# Fitting a helical minibinder to an AraC family regulator

A site that mixes hydrophobic side chains with exposed charges asks two things of a binder: cover the oily surface closely, and give nearby polar groups partners that make up for displaced water. The target here, an AraC family transcriptional regulator from Gammaproteobacteria, poses this problem to a 90-residue minibinder.

Target sequence: MQNPVFHELPPLLIAGLREPLDDQSAKTIPLLWKKFAPYLGNIPCQKGRDAYGLCVKSNDSSNGLYYYMAGCEVSEFVDLPKDLSPLIVPAHKYVVFQHTKHISKIRETIDYVFDKWLPESGKQHNPQSIHFFERYTEDYNPETGFGGTEIWLPII

Starting binder: SNLSKKELRKLRKKLKKKFDKYFKKFKEYSKDPDKEEEFRKMYKKIMKVLDEIAKVLDDIKNDPDKKDVYDEFKEMNDEMQFFVVRILIN

This is the structural model for those sequences.
Amino acid sequence: MQNPVFHELPPLLIAGLREPLDDQSAKTIPLLWKKFAPYLGNIPCQKGRDAYGLCVKSNDSSNGLYYYMAGCEVSEFVDLPKDLSPLIVPAHKYVVFQHTKHISKIRETIDYVFDKWLPESGKQHNPQSIHFFERYTEDYNPETGFGGTEIWLPII
Amino acid sequence: SNLSKKELRKLRKKLKKKFDKYFKKFKEYSKDPDKEEEFRKMYKKIMKVLDEIAKVLDDIKNDPDKKDVYDEFKEMNDEMQFFVVRILIN
């Protein structure tokens, strides 16, 4: 595996479709992406065409409820379509991993990051607002399931 | 109820042991398309453990004499939820 790259980002403004995480999520997340896909290129103030899959801790109670969001970056929240939700990801330092296998094997990359790389790295995970996100660049080919796929891990 | 810190720590160990047992099967079943029903049943058992932890946290959240054991339960809860989330998203 290639060495990961470190980045520091200012706050990310994400607009997307979201759903609670539960035991049906393996089936419903692909459907969520199908629903989101027509919005790409059609969101006011959309910033680029990269797509983001985010696992986000709910802000409400000590229960720590999670949701998944399929979205894209915007420069500001203006006139969002009513089905889209805003999310602000605070400024973070990140380590970024390239996923080079088929998208169906994304869990293997995520498991490597958390179970092997992170414990050996001397870095500390920063799960304040998000645990991590997937970033799909324009190089991602949804017909083949390869390319342009990144795992972004917030670190302290 | 009015459990002591020693009793709460014993309960924490019991709940962790239950979670670890269920989570091992939950992870195994997540990889097997023929085990969807077993996966759902194990998810429900895991959610019962998390619910019990949430009840303990709510019961002791305002007791200053139990702040350290509250923090121990909170840390365990956060870790367990994170492990479950990793399975649910793929």

All structures and binding changes described here are a computational model's predictions, not observations. Each step alters the running best, which is initially the starting binder.

## Step 1: Y43K

Tyr43, in the binder's second helix, lies against the target's loop residues Asp22 and Asp23. Binding under Y43K is predicted to be severely impaired, and the change is dropped. The model cannot place the variant reliably. Lysine complements aspartate in charge, but a flexible chain is probably a poor substitute for the ring's broad surface.

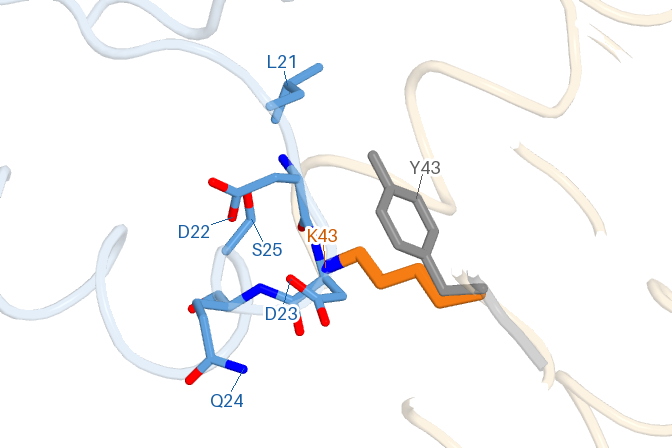
Y43K overlaid on the earlier pose near target Asp22 and Asp23, with the old side chain gray, the new one orange and target residues blue. The close-ups each come from a single predicted structure, whose polar contacts are dashed; the discussion ignores those that don't recur across predictions.

## Step 2: Y43H and N90M

Binder Tyr43 covers the same aspartates, while the terminal Asn90 rests on target Arg107. Per the model, this pair probably impairs recognition, so it is discarded. No dependable pose emerges, and the cost cannot be divided between the smaller ring and the less polar terminus.

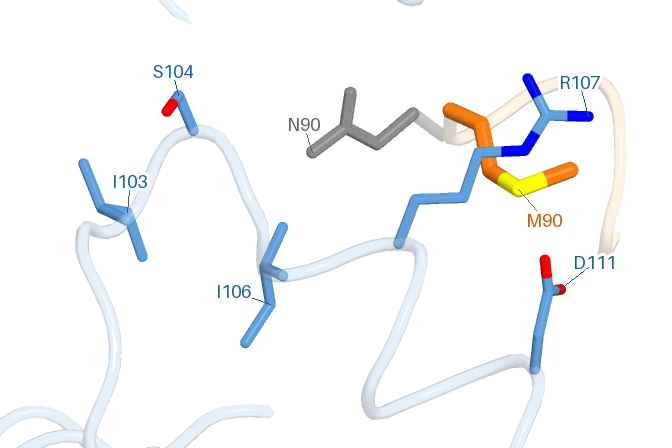
N90M beside target Ile106, Arg107 and Asp111.

## Step 3: I87E

Ile87, in the binder's third helix, only grazes target Arg107. In the I87E variant, the modelled interaction is preserved, and isoleucine stays. Glu87 forms a salt bridge with Arg107, but stripping water from both charges may cost as much as pairing them returns.

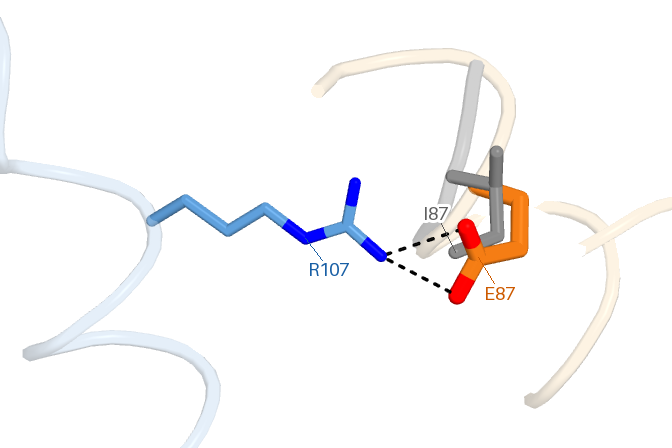
I87E beside target Arg107.

## Step 4: D59E

Asp59, in the binder's second helix, has no persistent contact with the target. The D59E variant is expected to bind about as well as the running best and is not adopted. Glutamate keeps the charge and likewise finds no lasting partner.

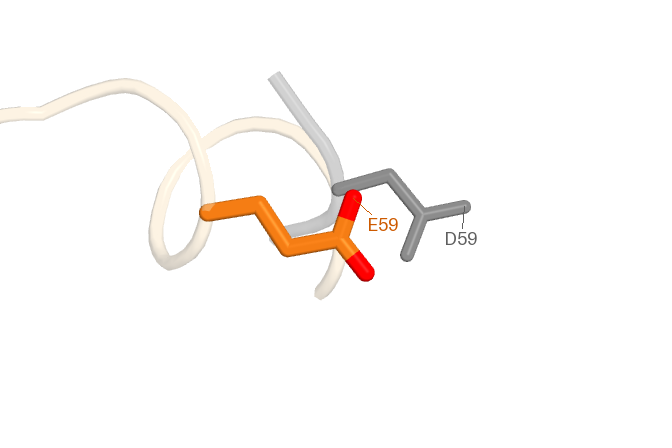
D59E, with no target residue near enough to draw.

## Step 5: R40H

Arg40, in the binder's second helix, forms a salt bridge with target Asp23. R40H is predicted to be favorable for binding and becomes the running best. His40 both hydrogen-bonds to Asp23 and packs against it. A compact ring may supply a polar partner while giving up less freedom of motion than arginine.

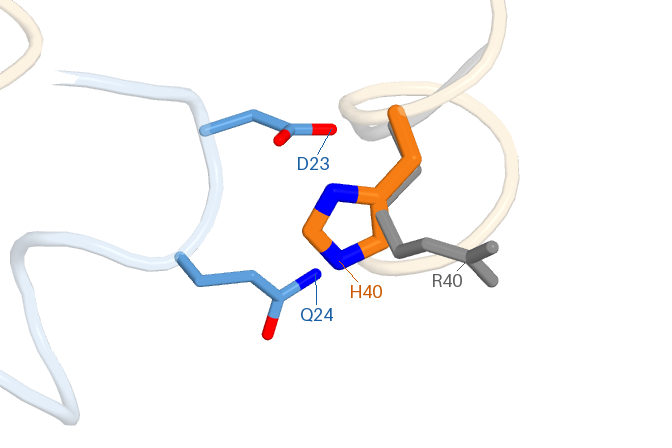
R40H beside target Asp23 and Gln24.

## Step 6: Q81N

Gln81, in the binder's third helix, hydrogen-bonds to the backbone of target Asn63. The prediction for Q81N: essentially no change in binding, so glutamine stays. The shorter amide loses that bond and settles against target Tyr66, while binder Ala54 meets Asn63. The new packing may offset the loss.

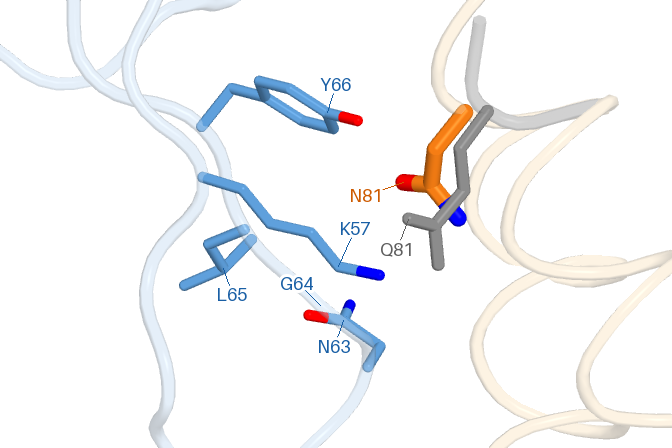
Q81N near target Asn63, Gly64 and Tyr66.

## Step 7: F39K

Phe39, in the binder's second helix, presses on target Asp23. Predicted binding under F39K is impaired, and phenylalanine remains. Lys39 hydrogen-bonds to the backbone of Asp23, but binder Ser30 loses its bond to target Arg107 and binder Asp78 its salt bridge to target Lys57. The ring may help seat the whole binder.

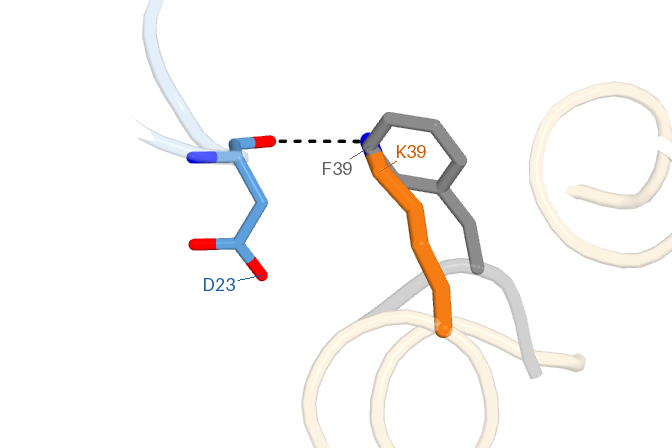
F39K beside target Asp23.

## Step 8: E36Y and L88K

Binder Glu36 pairs with target Lys27, and binder Leu88 rests on target Leu21 and Asp22. Per the model, the two changes probably damage recognition badly, and neither is kept. The pose becomes uncertain. Removing a salt bridge or putting a charge beside Leu21 could each be responsible.

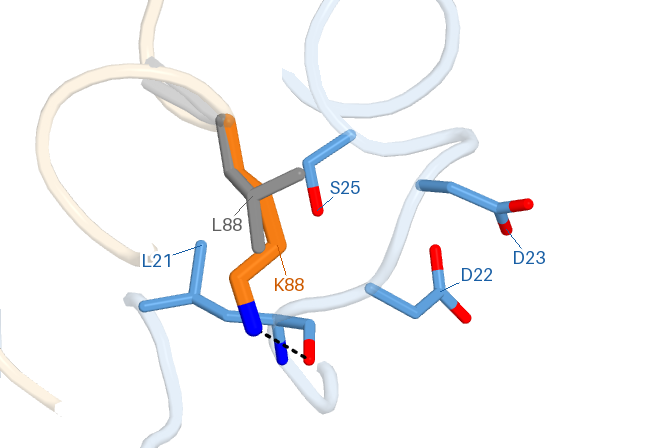
L88K near target Leu21, Asp22 and Asp23.

## Step 9: Y43R and D78S

Binder Tyr43 lies on target Asp22 and Asp23, while binder Asp78 forms a salt bridge with target Lys57. In this variant, the computed interaction is greatly weakened, and the pair is rejected. No trustworthy pose results. The loss echoes Y43K, although removing the charge at position 78 may contribute.

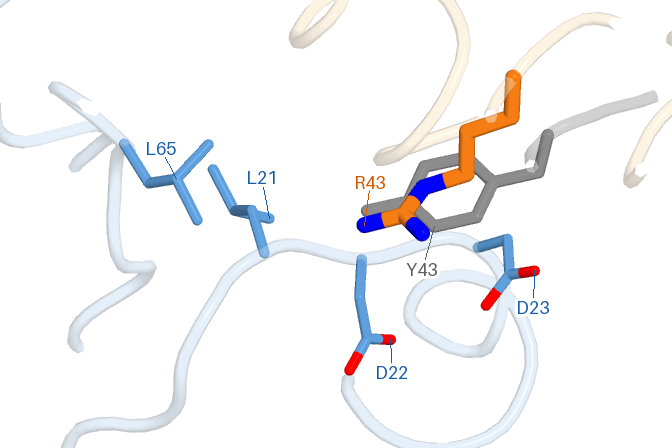
Y43R near target Leu21, Asp22, Asp23 and Leu65.

## Step 10: F39L

Binder Phe39 sits against target Asp23. The F39L variant is expected to bind less tightly than the running best and is set aside. Leu39 hardly reaches Asp23, and the bond from binder Ser30 to target Arg107 disappears again. Hydrophobicity alone seems insufficient without phenylalanine's size and flat face.

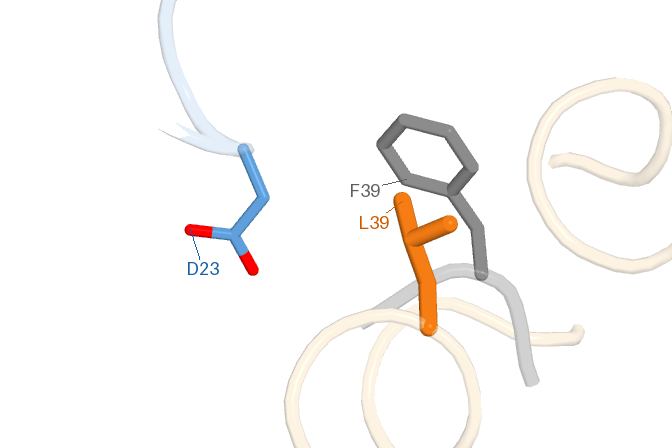
F39L beside target Asp23.

## Step 11: D51T and Q81H

Binder Asp51 brushes target Asn63, whose backbone hydrogen-bonds to binder Gln81. The pair is predicted to be unfavorable for binding and is not retained. Thr51 stays marginal, while His81 keeps the bond and packs against target Gly64, Leu65 and Tyr66. These contacts do not explain the decline.

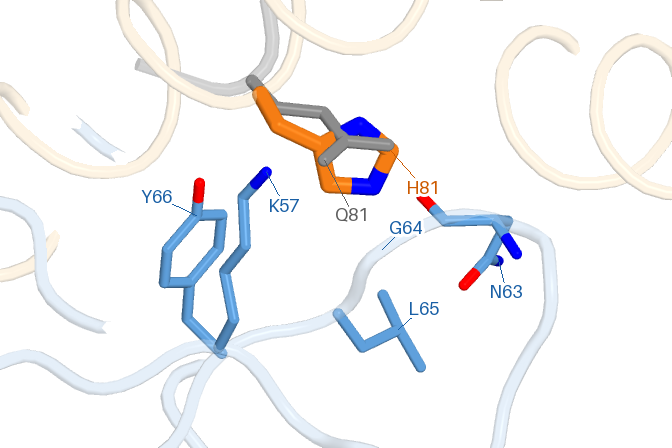
Q81H near target Asn63, Gly64, Leu65 and Tyr66.

## Step 12: M47R and Q81N

Met47, in the binder's second helix, touches target Leu65, and binder Gln81 bonds to the backbone of Asn63. The model's verdict on the pair: a better binder, which becomes the running best. Arg47 now supplies the hydrogen bond to that backbone, while Asn81 skims target Gly64 and Tyr66. Since Q81N alone was neutral, arginine probably makes the difference, though it may need the shorter Asn81 alongside it.

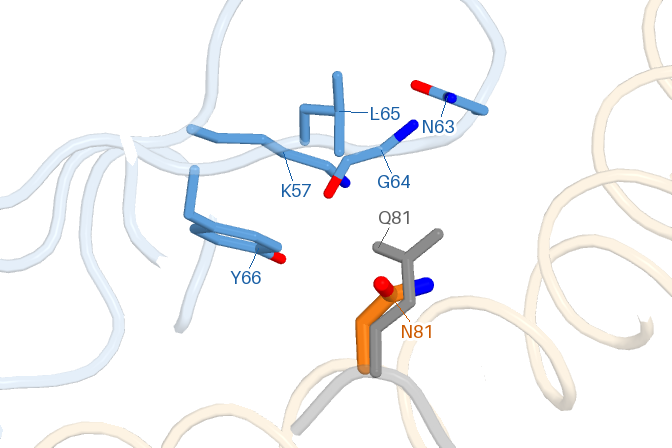
Q81N near target Asn63, Gly64 and Tyr66.

## Step 13: D78L

Asp78, in the binder's third helix, pairs with target Lys57. Binding under D78L is predicted to be impaired, so aspartate stays. Leu78 makes only glancing contact with target Tyr66, Pro127 and His131, apparently too little to repay the lost salt bridge.

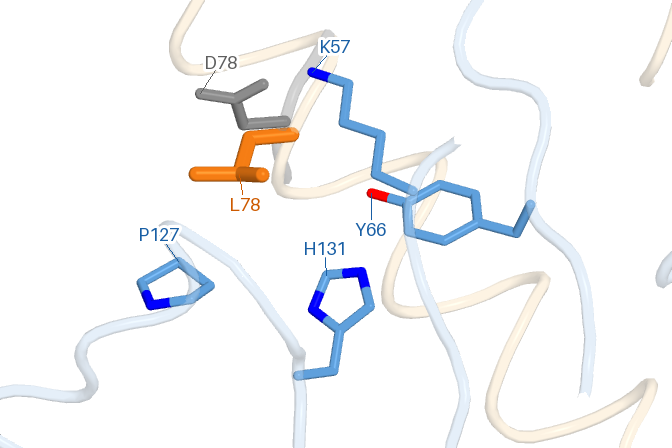
D78L among target Lys57, Tyr66, Pro127 and His131.

## Step 14: D51V

Binder Asp51 makes only light contact with target Asn63. Per the model, D51V probably impairs recognition, and it is dropped. Val51 has no stable target contact. So small a difference hardly explains the result, though valine's poor fit to helices could matter.

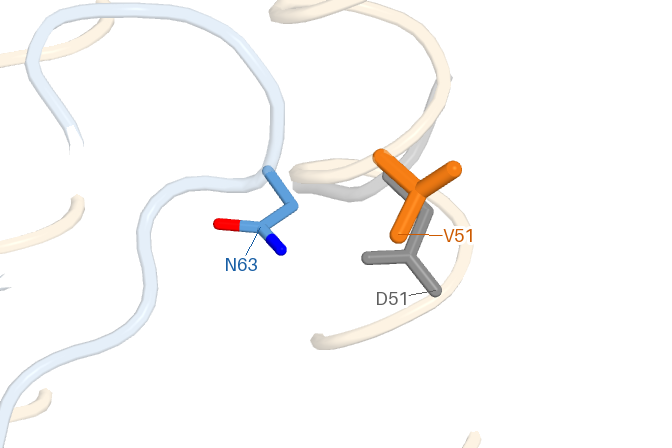
D51V near target Asn63.

## Step 15: R86Y

Arg86, in the binder's third helix, forms salt bridges with target Asp111 and Asp115. In the R86Y variant, the predicted interaction is sharply weakened, and arginine remains. Tyr86 hydrogen-bonds to Asp111 and packs against it, Ile110 and Phe114. Despite that fit, a neutral ring leaves both aspartates without their countercharge, the likely cost.

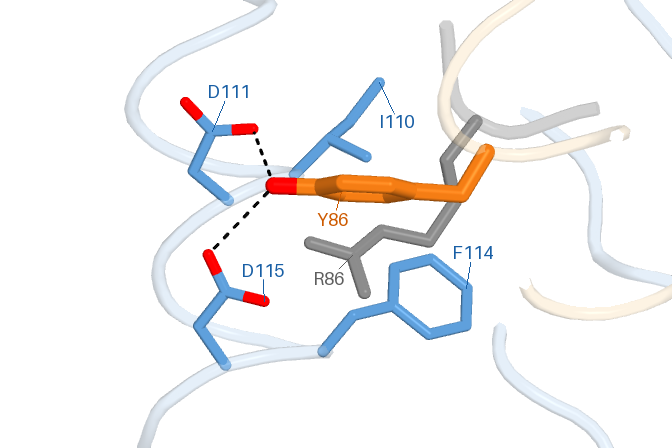
R86Y among target Ile110, Asp111, Phe114 and Asp115.

## Step 16: F39H and D51Y

Binder Phe39 leans on target Asp23, and binder Asp51 lies at the edge of Asn63. This variant is expected to bind far less tightly than the running best and is discarded. His39 scarcely meets Asp23, and Tyr51 only grazes target Ser62. The binder's Ser30 and Arg47 also lose their hydrogen bonds to the target. Either change could contribute, as replacements at both positions were costly alone.

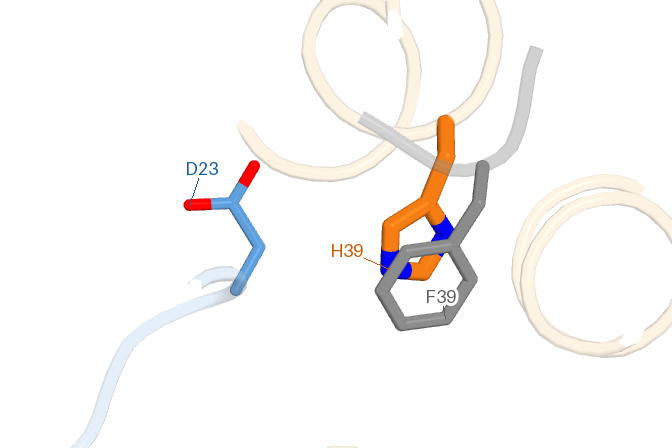
F39H beside target Asp23.

## Step 17: H40I and I87V

Binder His40 bonds to and packs against target Asp23, while binder Ile87 lightly touches Arg107. The pair is predicted to be strongly unfavorable for binding and is rejected. Val87 remains peripheral, and Ile40 keeps the packing but cannot form the side-chain hydrogen bond. That loss is a plausible cause, though neither change is tested alone.

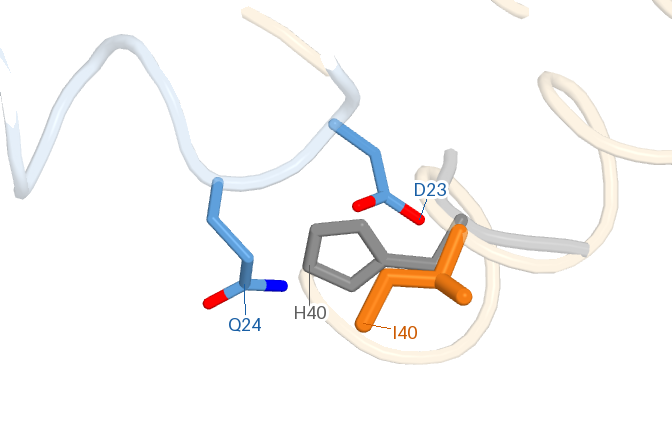
H40I beside target Asp23 and Gln24.

## Step 18: V85M

Val85, in the binder's third helix, nestles against target Leu21, Cys55 and Tyr66. The prediction for V85M: a better binder, and the new running best. Met85 keeps those contacts and extends to target His131 and Phe132. Its longer, flexible side chain probably fills hydrophobic space that valine leaves open.

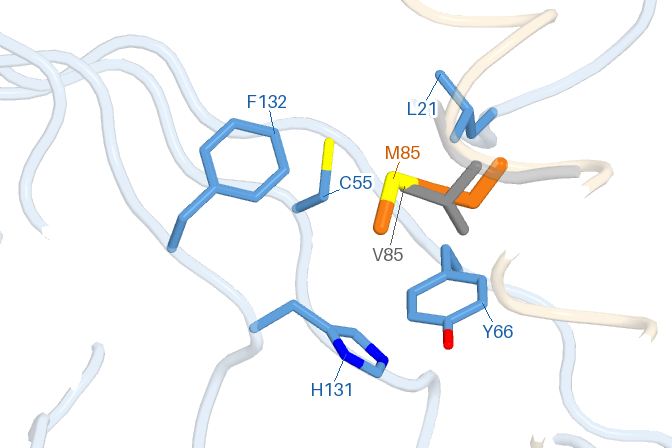
V85M among target Leu21, Cys55, Tyr66, His131 and Phe132.

## The resulting design

The best design overall carries R40H, M47R, Q81N and V85M. It is predicted to bind far better than the starting binder, with a confidently modelled interface.

Final binder: SNLSKKELRKLRKKLKKKFDKYFKKFKEYSKDPDKEEEFHKMYKKIRKVLDEIAKVLDDIKNDPDKKDVYDEFKEMNDEMNFFVMRILIN

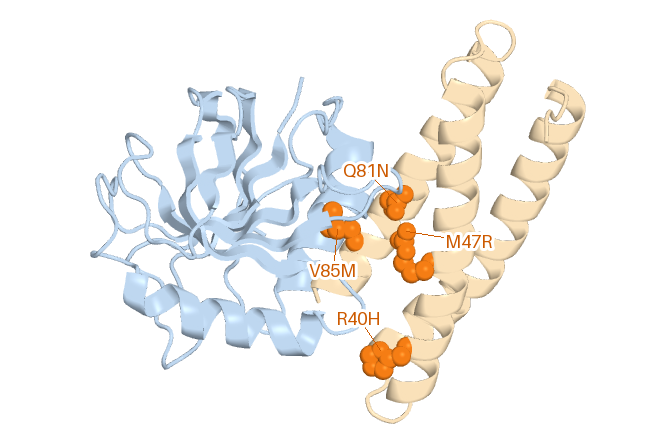
The final complex, with the target pale blue, the binder pale orange and side chains that differ from the start as orange spheres.

## What this target wants from a binder

The predictions favor close packing by the binder's third helix. Met85 reaches across the patch formed by target Leu21, Cys55, Tyr66, His131 and Phe132. Binder Phe82, Leu88 and Ile89 add hydrophobic contacts, though none was varied alone.

Around that patch, the model prefers a positive Arg86 facing target Asp111 and Asp115, and a negative Asp78 facing target Lys57. Binder Glu36 also pairs with target Lys27, but its own contribution is untested.

At the target's Asp22 and Asp23, the predictions favor rings from the second helix: Phe39 and Tyr43 for packing, and His40 for packing plus a hydrogen bond. Near the target's Asn63 loop, they favor binder Arg47 together with Asn81, although the arginine's hydrogen bond is not evident in the final model.

The changes to avoid, according to the model, are swapping the rings at binder positions 39 and 43 for lysine merely because aspartates are close, shrinking Phe39 to leucine, and trading the charges at 78 and 86 for neutral bulk. Even the peripheral Asp51 is best left in place, while an added salt bridge at position 87 brings no predicted gain.